# Tuning a nanobody against a PP2C family phosphatase

The starting design is a nanobody that sets all three of its binding loops (CDRs) against a patch of strands and loops on its target, a PP2C family protein-serine/threonine phosphatase from Mucilaginibacter.

Starting nanobody: QVQLQESGGGLVQAGGSLRLSCAASGRISSGFTLGWFRQAPGKEREFVTAIPWYESSPNYADSVKGRFTISRDNAKNTAYLQMNSLKPEDTAVYYCAGGDDMNVFRAEYYDYWGQGTQVTVSS

Target: MEDDLTNIIDRLNQKVVSNTRGERFITLFIAKYNERTRKLNYINAGHNATILYSEGEAIPLKLGTTMIGAFEELPFLNEGEIDIEPGSLLVNYTDGLLDFEANGDKVWNEEGLMDFVLENGELPPDAFNQLLMDHLNVGIKGRPIDDITILTLRIF

Here is the predicted structure of the unmutated complex.
């Protein structure tokens, strides 16, 4: 069964609205990759933009909708579609990464993360993650690490 | 900073076709979306279509689906709006717009605007 991503998101929104009556919401990124056509279809529902590194570009996968559960009907819904070149890297992350501060200064912002991905996107995923975590560890002195989750995928 | 300049507007008979161009100059961000909006006299500016600069998923207003096609040539930093099967109600000033917000459907989320080009469809 190949569910349409828009149908999945609409049904999820209705369930969250009915169960929470608009008092809670969730964010998510949902994607479907077709390896035969090499097309990635996705919906970003108010989550941090997954970054696609491909052919020397870093592209924020930001299309989609608002957070799920905030509106009875989603106010807009835009399914993204992008071609995946061999060797592309997908970088997924949570809010804690962008708001991390060290010594009174932000370690980076979204632009800085995009630059990091551009500079290091050719690395194997485990080396990429390690370098990124090393960058954050420079800043952890005097502050506990909050929820920071990084998931990278290389698509051949 | 992005600068946008439309061209290709004009007078056309109902049922006819017209192609608009939007030349972009300046630094185009990786999240950039180019949109087309139109404004008929006495009406608010309305969404027509948008295309993300680096993706393949354009969006169209229901009123133009199947008749209008947006495309882009990134080597020339130019987007195109092919308008077929034109109707008198398509008469408007057409604006090219650019931004990088996730909501591509509303004019307030676009930071850069062209001057507009008039399209007039006679019956």
């Amino acid at each position: 069964m190949e569910d349409d991503l828009t149908n999945i998101i609409d049904r999820l929104n209705q369930k969250v609205v009915s169960n929470t009556r608009g008092e809670r919401f969730i964010t998510l990124f949902i994607a479907k990759y077709n390896e035969r056509t090499r097309k990635l279809n996705y919906i970003n529902a108010g989550h941090n933009a997954t970054i696609l590194y491909s052919e020397g570009e870093a592209i924020p996968l930001k299309l989609g909708t608002t957070m799920i559960g905030a509106f009875e009907e989603l106010p807009f819904l835009n399914e993204g579609e992008i071609d995946i070149e061999p060797g592309s890297l997908l970088v997924n992350y949570t809010d804690g990464l962008l708001d991390f501060e060290a010594n009174g200064d932000k370690v980076w912002n979204e632009e800085g993360l995009m630059d990091f991905v551009l500079e290091n996107g050719e690395l194997p995923p485990d080396a990429f993650n390690q370098l990124l975590m090393d960058h954050l560890n420079v800043g952890i002195k005097g502050r506990p690490i909050d929820d920071i989750t990084i998931l990278t995928l290389r698509i051949f | 900073q992005v600068q946008l300049q439309e061209s290709g507007g004009g007078l056309v008979q109902a049922g006819g076709s017209l192609r608009l161009s939007c030349a972009a100059s300046g630094r185009i961000s990786s999240g950039f979306t180019l949109g087309w909006f139109r404004q008929a006299p006495g009406k608010e500016r309305e969404f027509v279509t948008a295309i993300p600069w680096y993706e393949s998923s354009p969006n169209y207003a229901d009123s133009v689906k199947g008749r209008f096609t947006i495309s882009r040539d990134n080597a020339k930093n130019t987007a195109y709006l092919q308008m077929n099967s034109l109707k008198p109600e398509d008469t408007a000033v057409y604006y090219c717009a650019g931004g990088d917000d996730m909501n591509v459907f509303r004019a307030e989320y676009y930071d850069y605007w062209g001057q507009g080009t008039q399209v007039t469809v006679s019956s």

Numbering is sequential along each chain and follows no antibody scheme. CDR1 hydrogen bonds to target A58 and K62. CDR2 lies along the target strand carrying E81, while CDR3 rests against target loop residue F76 and bonds to K62 through its backbone.

All structures and binding effects here are computed and would need checking by experiment. Each design makes one swap in the template, meaning the best design so far.

## S to N at position 56

What happens when this CDR2 serine becomes asparagine?

Prediction: Predicted affinity rises, and this design becomes the template. Both residues make a backbone-to-backbone hydrogen bond with target E81. Asparagine gives up serine's other bonds to E81, rests against it instead, and hydrogen bonds to target D83. The longer reach probably accounts for the gain, even though binder S57 loses its contact with E81.

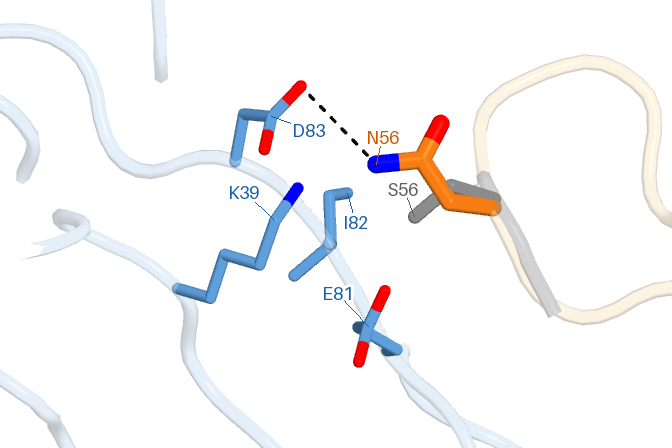
S to N at position 56, with the old side chain gray, the new one orange, and target K39, E81, I82 and D83 blue. Dashes in these pictures mark polar contacts in a single prediction; some don't hold up in repeat predictions, and the text doesn't count them.

## E to W at position 55

How does tryptophan fare in place of the neighboring glutamate?

Prediction: The design ranks far worse, so E55 stays. The glutamate hydrogen bonds to target Y42 and nestles against Y42 and I82. With tryptophan, the nanobody cannot be placed reliably, so its contacts are unknown. The bulky ring may simply not fit.

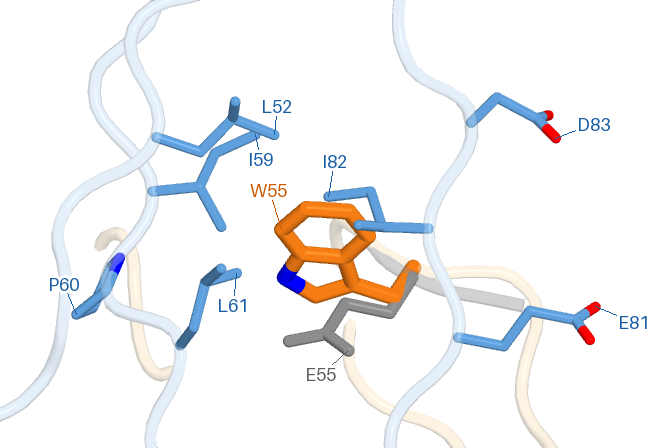
E to W at position 55, laid onto the template's pose near target I59, L61, E81 and I82.

## Y to S at position 54

What does trading this CDR2 ring for a small polar side chain do?

Prediction: The modelled interaction gets weaker, and the template keeps Y54. Serine still touches target I59, as tyrosine does, but binder P52 loses contact with target L63. The ring plausibly covers the hydrophobic isoleucine better and helps seat the loop.

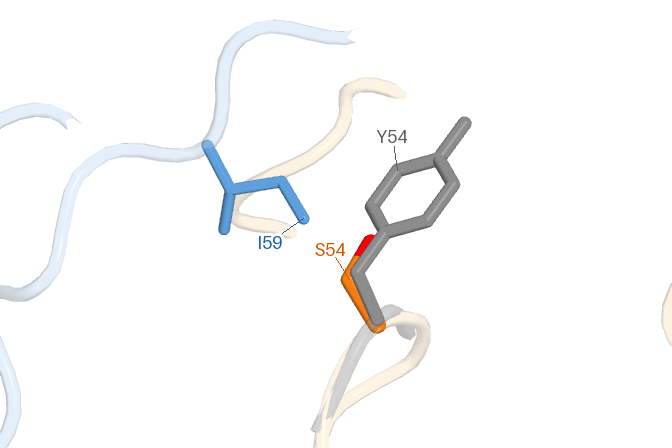
Y to S at position 54, beside target I59.

## N to A at position 103

What follows from trimming this CDR3 asparagine to alanine?

Prediction: The swap is predicted to impair binding and is dropped. Binder N103 lies against target F76, whereas the alanine design has no dependable modelled position. The amide may supply contact surface or support the loop's shape, but the cause is uncertain.

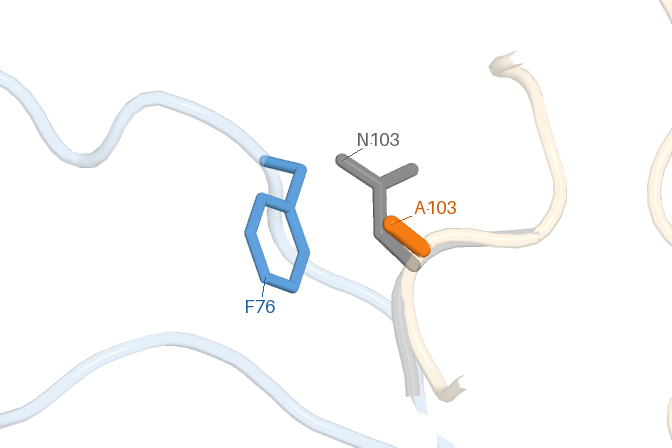
N to A at position 103, beside target F76.

## S to G at position 30

What if this CDR1 residue has no side chain?

Prediction: This design is expected to be a stronger binder, and G30 joins the template. Serine's hydrogen bond to the backbone of target A58 disappears, and glycine only grazes target A58, I59 and P60. Elsewhere, binder Y54 gains contact with target E57, while binder S57 loses target G80. Glycine's small size and flexibility may let the loops settle more comfortably against this strand.

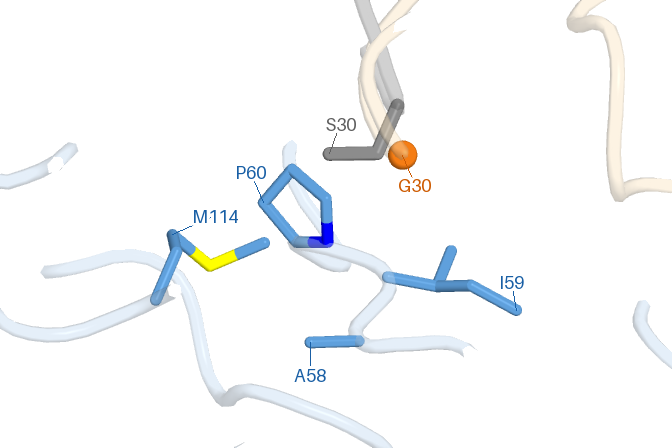
S to G at position 30, near target A58, I59, P60 and M114.

## F to D at position 105

How does an acid compare with this CDR3 phenylalanine?

Prediction: Predicted affinity is about the same, so F105 remains. The ring touches target N78, while aspartate finds no lasting partner. However, binder D100 gains a salt bridge with target K62, so loss and gain may cancel.

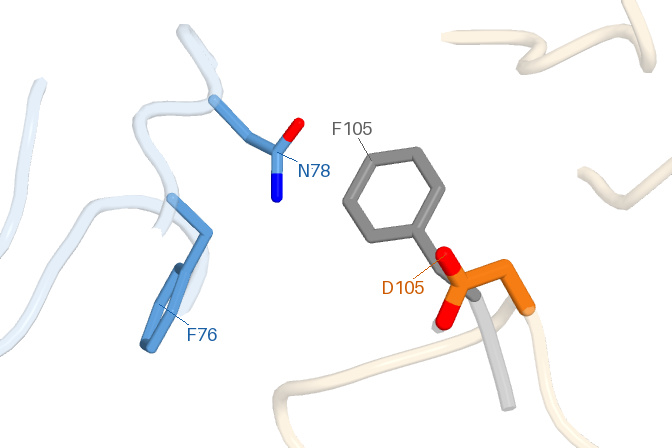
F to D at position 105, near target F76 and N78.

## N to Y at position 56

What does tyrosine do at this spot in CDR2?

Prediction: The design ranks worse, and N56 is kept. Tyrosine preserves the backbone bond with target E81 and a hydrogen bond to D83, and leans on both residues. Binder S57 also gains a bond to the backbone of target E79. These contacts do not explain the decline: a busier interface need not rank better.

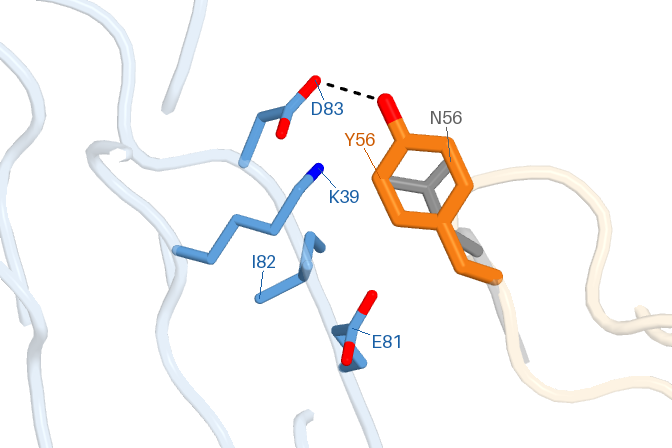
N to Y at position 56, near target K39, E81, I82 and D83.

## Y to S at position 54, with G30 present

How does this serine swap fare in the current template?

Prediction: Predicted affinity falls again, so Y54 stays. Tyrosine now touches both target E57 and I59, while serine reaches only I59. A backbone hydrogen bond gained between binder D101 and target K62 apparently does not make up for the missing ring.

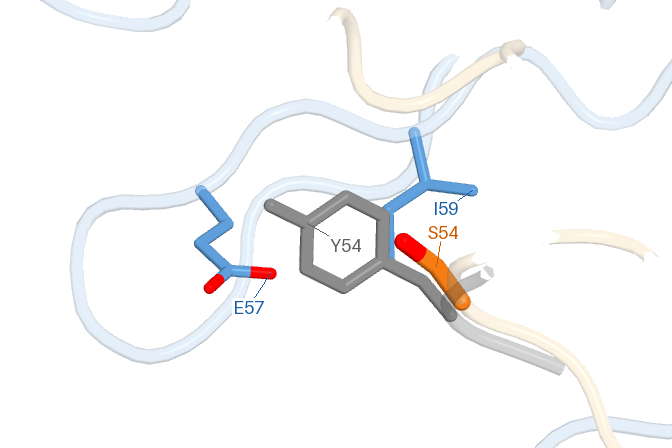
Y to S at position 54, beside target E57 and I59.

## M to Y at position 102

What comes of replacing this flexible CDR3 methionine with an aromatic residue?

Prediction: The modelled interaction is about as strong as before, and the template is unchanged. Methionine contacts target F76, and tyrosine contacts both F76 and K62. The wider coverage brings no clear benefit.

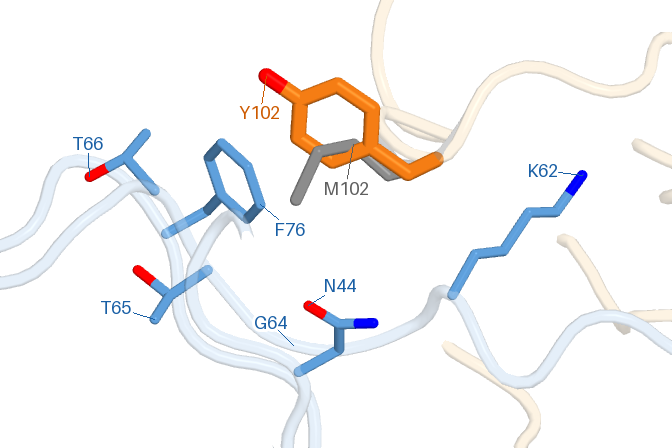
M to Y at position 102, with target residues including K62 and F76.

## M to P at position 102

And what about proline at the same position?

Prediction: The swap is predicted to improve binding, and P102 is carried forward. Proline keeps methionine's contact with target F76 and adds K62. Tyrosine does so too, so the partners alone cannot explain the gain. Proline restricts the backbone and may hold CDR3 in a shape that suits these target loops.

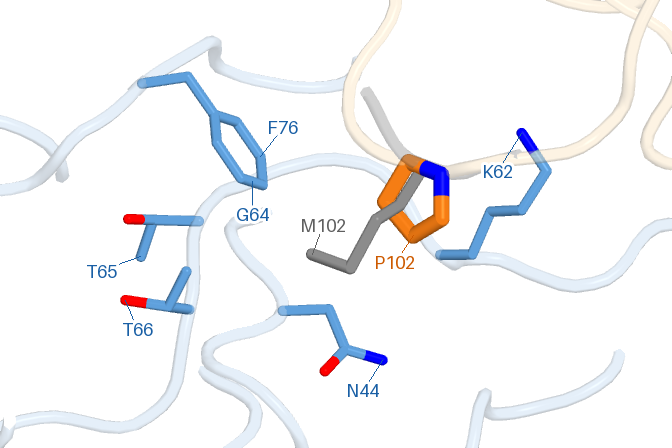
M to P at position 102, with target residues including K62 and F76.

## P to V at position 102

How does valine, another compact nonpolar residue, compare?

Prediction: This design is expected to be a weaker binder, so proline stays. Valine touches target K62 but loses F76, which methionine, tyrosine and proline all reach. That loss, perhaps with a looser backbone, is a likely cause.

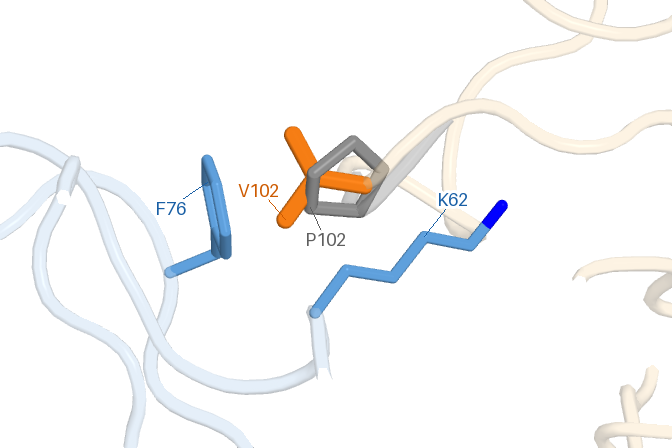
P to V at position 102, beside target K62 and F76.

## E to D at position 55

What happens when this CDR2 acid is shortened by one carbon?

Prediction: Predicted affinity falls sharply, and the template retains E55. Aspartate still hydrogen bonds to target Y42 but no longer nestles against Y42 and I82. It instead touches target L63, G80 and E81 and bonds to the E81 backbone, while binder S57 gains a bond to the backbone of target E79. Since the charge is unchanged, glutamate's length and fit seem to be what matter.

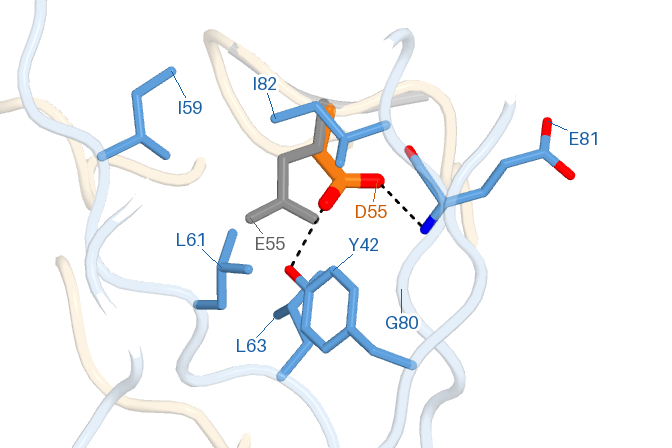
E to D at position 55, with target residues including Y42, L63, G80, E81 and I82.

## Y to F at position 54

What is the effect of removing only this tyrosine's hydroxyl?

Prediction: The design ranks about the same, and Y54 remains. Phenylalanine lies against target E57 and I59 just as tyrosine does. Together with the serine designs, this suggests that the ring does the work and the hydroxyl adds little.

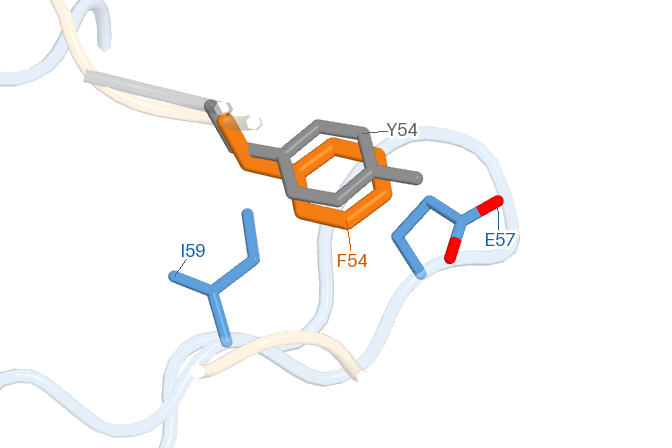
Y to F at position 54, beside target E57 and I59.

## G to W at position 30

What if this CDR1 position goes from the smallest residue to the largest?

Prediction: The modelled interaction gets much weaker, so G30 is kept. Glycine skims target A58, I59 and P60, while the tryptophan design yields no trustworthy arrangement to inspect. Crowding against the strand is a reasonable guess, and fits glycine also ranking above serine.

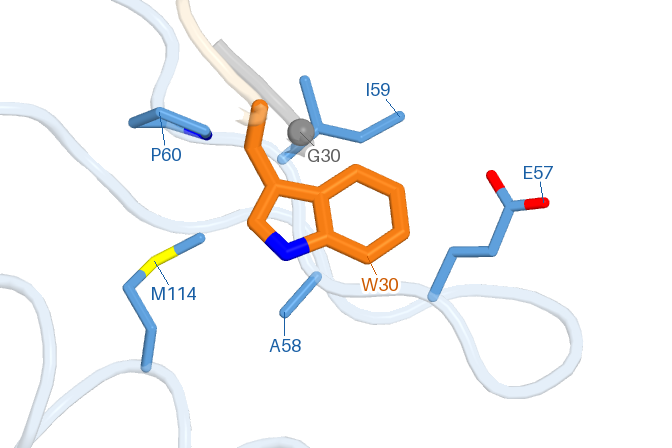
G to W at position 30, near target E57, A58, I59, P60 and M114.

## S to R at position 29

What does a long, positive side chain do next door in CDR1?

Prediction: Predicted affinity rises, and R29 enters the template. Serine has no steady partner, whereas arginine forms a salt bridge with D115 on a target helix. Binder R27 also gains a salt bridge with target E57. Pairing charges along this acidic edge probably explains the improvement.

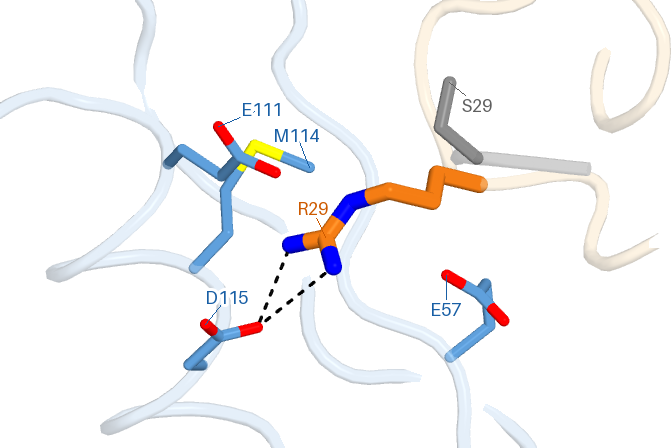
S to R at position 29, near target E57, E111, M114 and D115.

## The resulting nanobody

The best design combines S to R at position 29, S to G at position 30, S to N at position 56 and M to P at position 102. It ranks far better than the start, and its interface is predicted with confidence.

Final nanobody: QVQLQESGGGLVQAGGSLRLSCAASGRIRGGFTLGWFRQAPGKEREFVTAIPWYENSPNYADSVKGRFTISRDNAKNTAYLQMNSLKPEDTAVYYCAGGDDPNVFRAEYYDYWGQGTQVTVSS

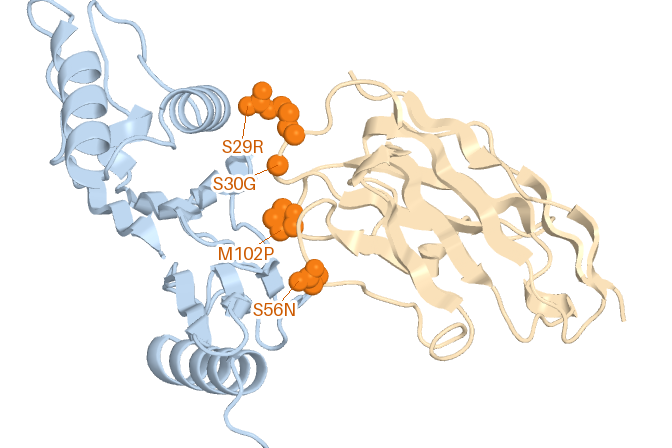
The whole final complex, with the target pale blue, the binder pale orange, and side chains that differ from the start as orange spheres.

## What this target wants from a binder

In CDR2, the predictions favor an aromatic ring at position 54 over target E57 and I59, glutamate at 55 against target Y42 and I82, and asparagine at 56 to pair with the backbone of target E81 and reach D83.

In CDR1, they favor glycine at 30 beside the target strand and arginine at 29 facing target D115, with binder R27 meeting target E57. In CDR3, they favor proline at 102 against target K62 and F76, and asparagine over alanine at 103. Position 105 appears more tolerant, accepting either phenylalanine or aspartate.

The predictions argue most strongly against tryptophan at binder position 30 or 55 and the shorter acid at 55. They also disfavor serine at 54, tyrosine at 56 and valine at 102. Across this site, a side chain's length and shape appear to matter more than how much of the target it touches.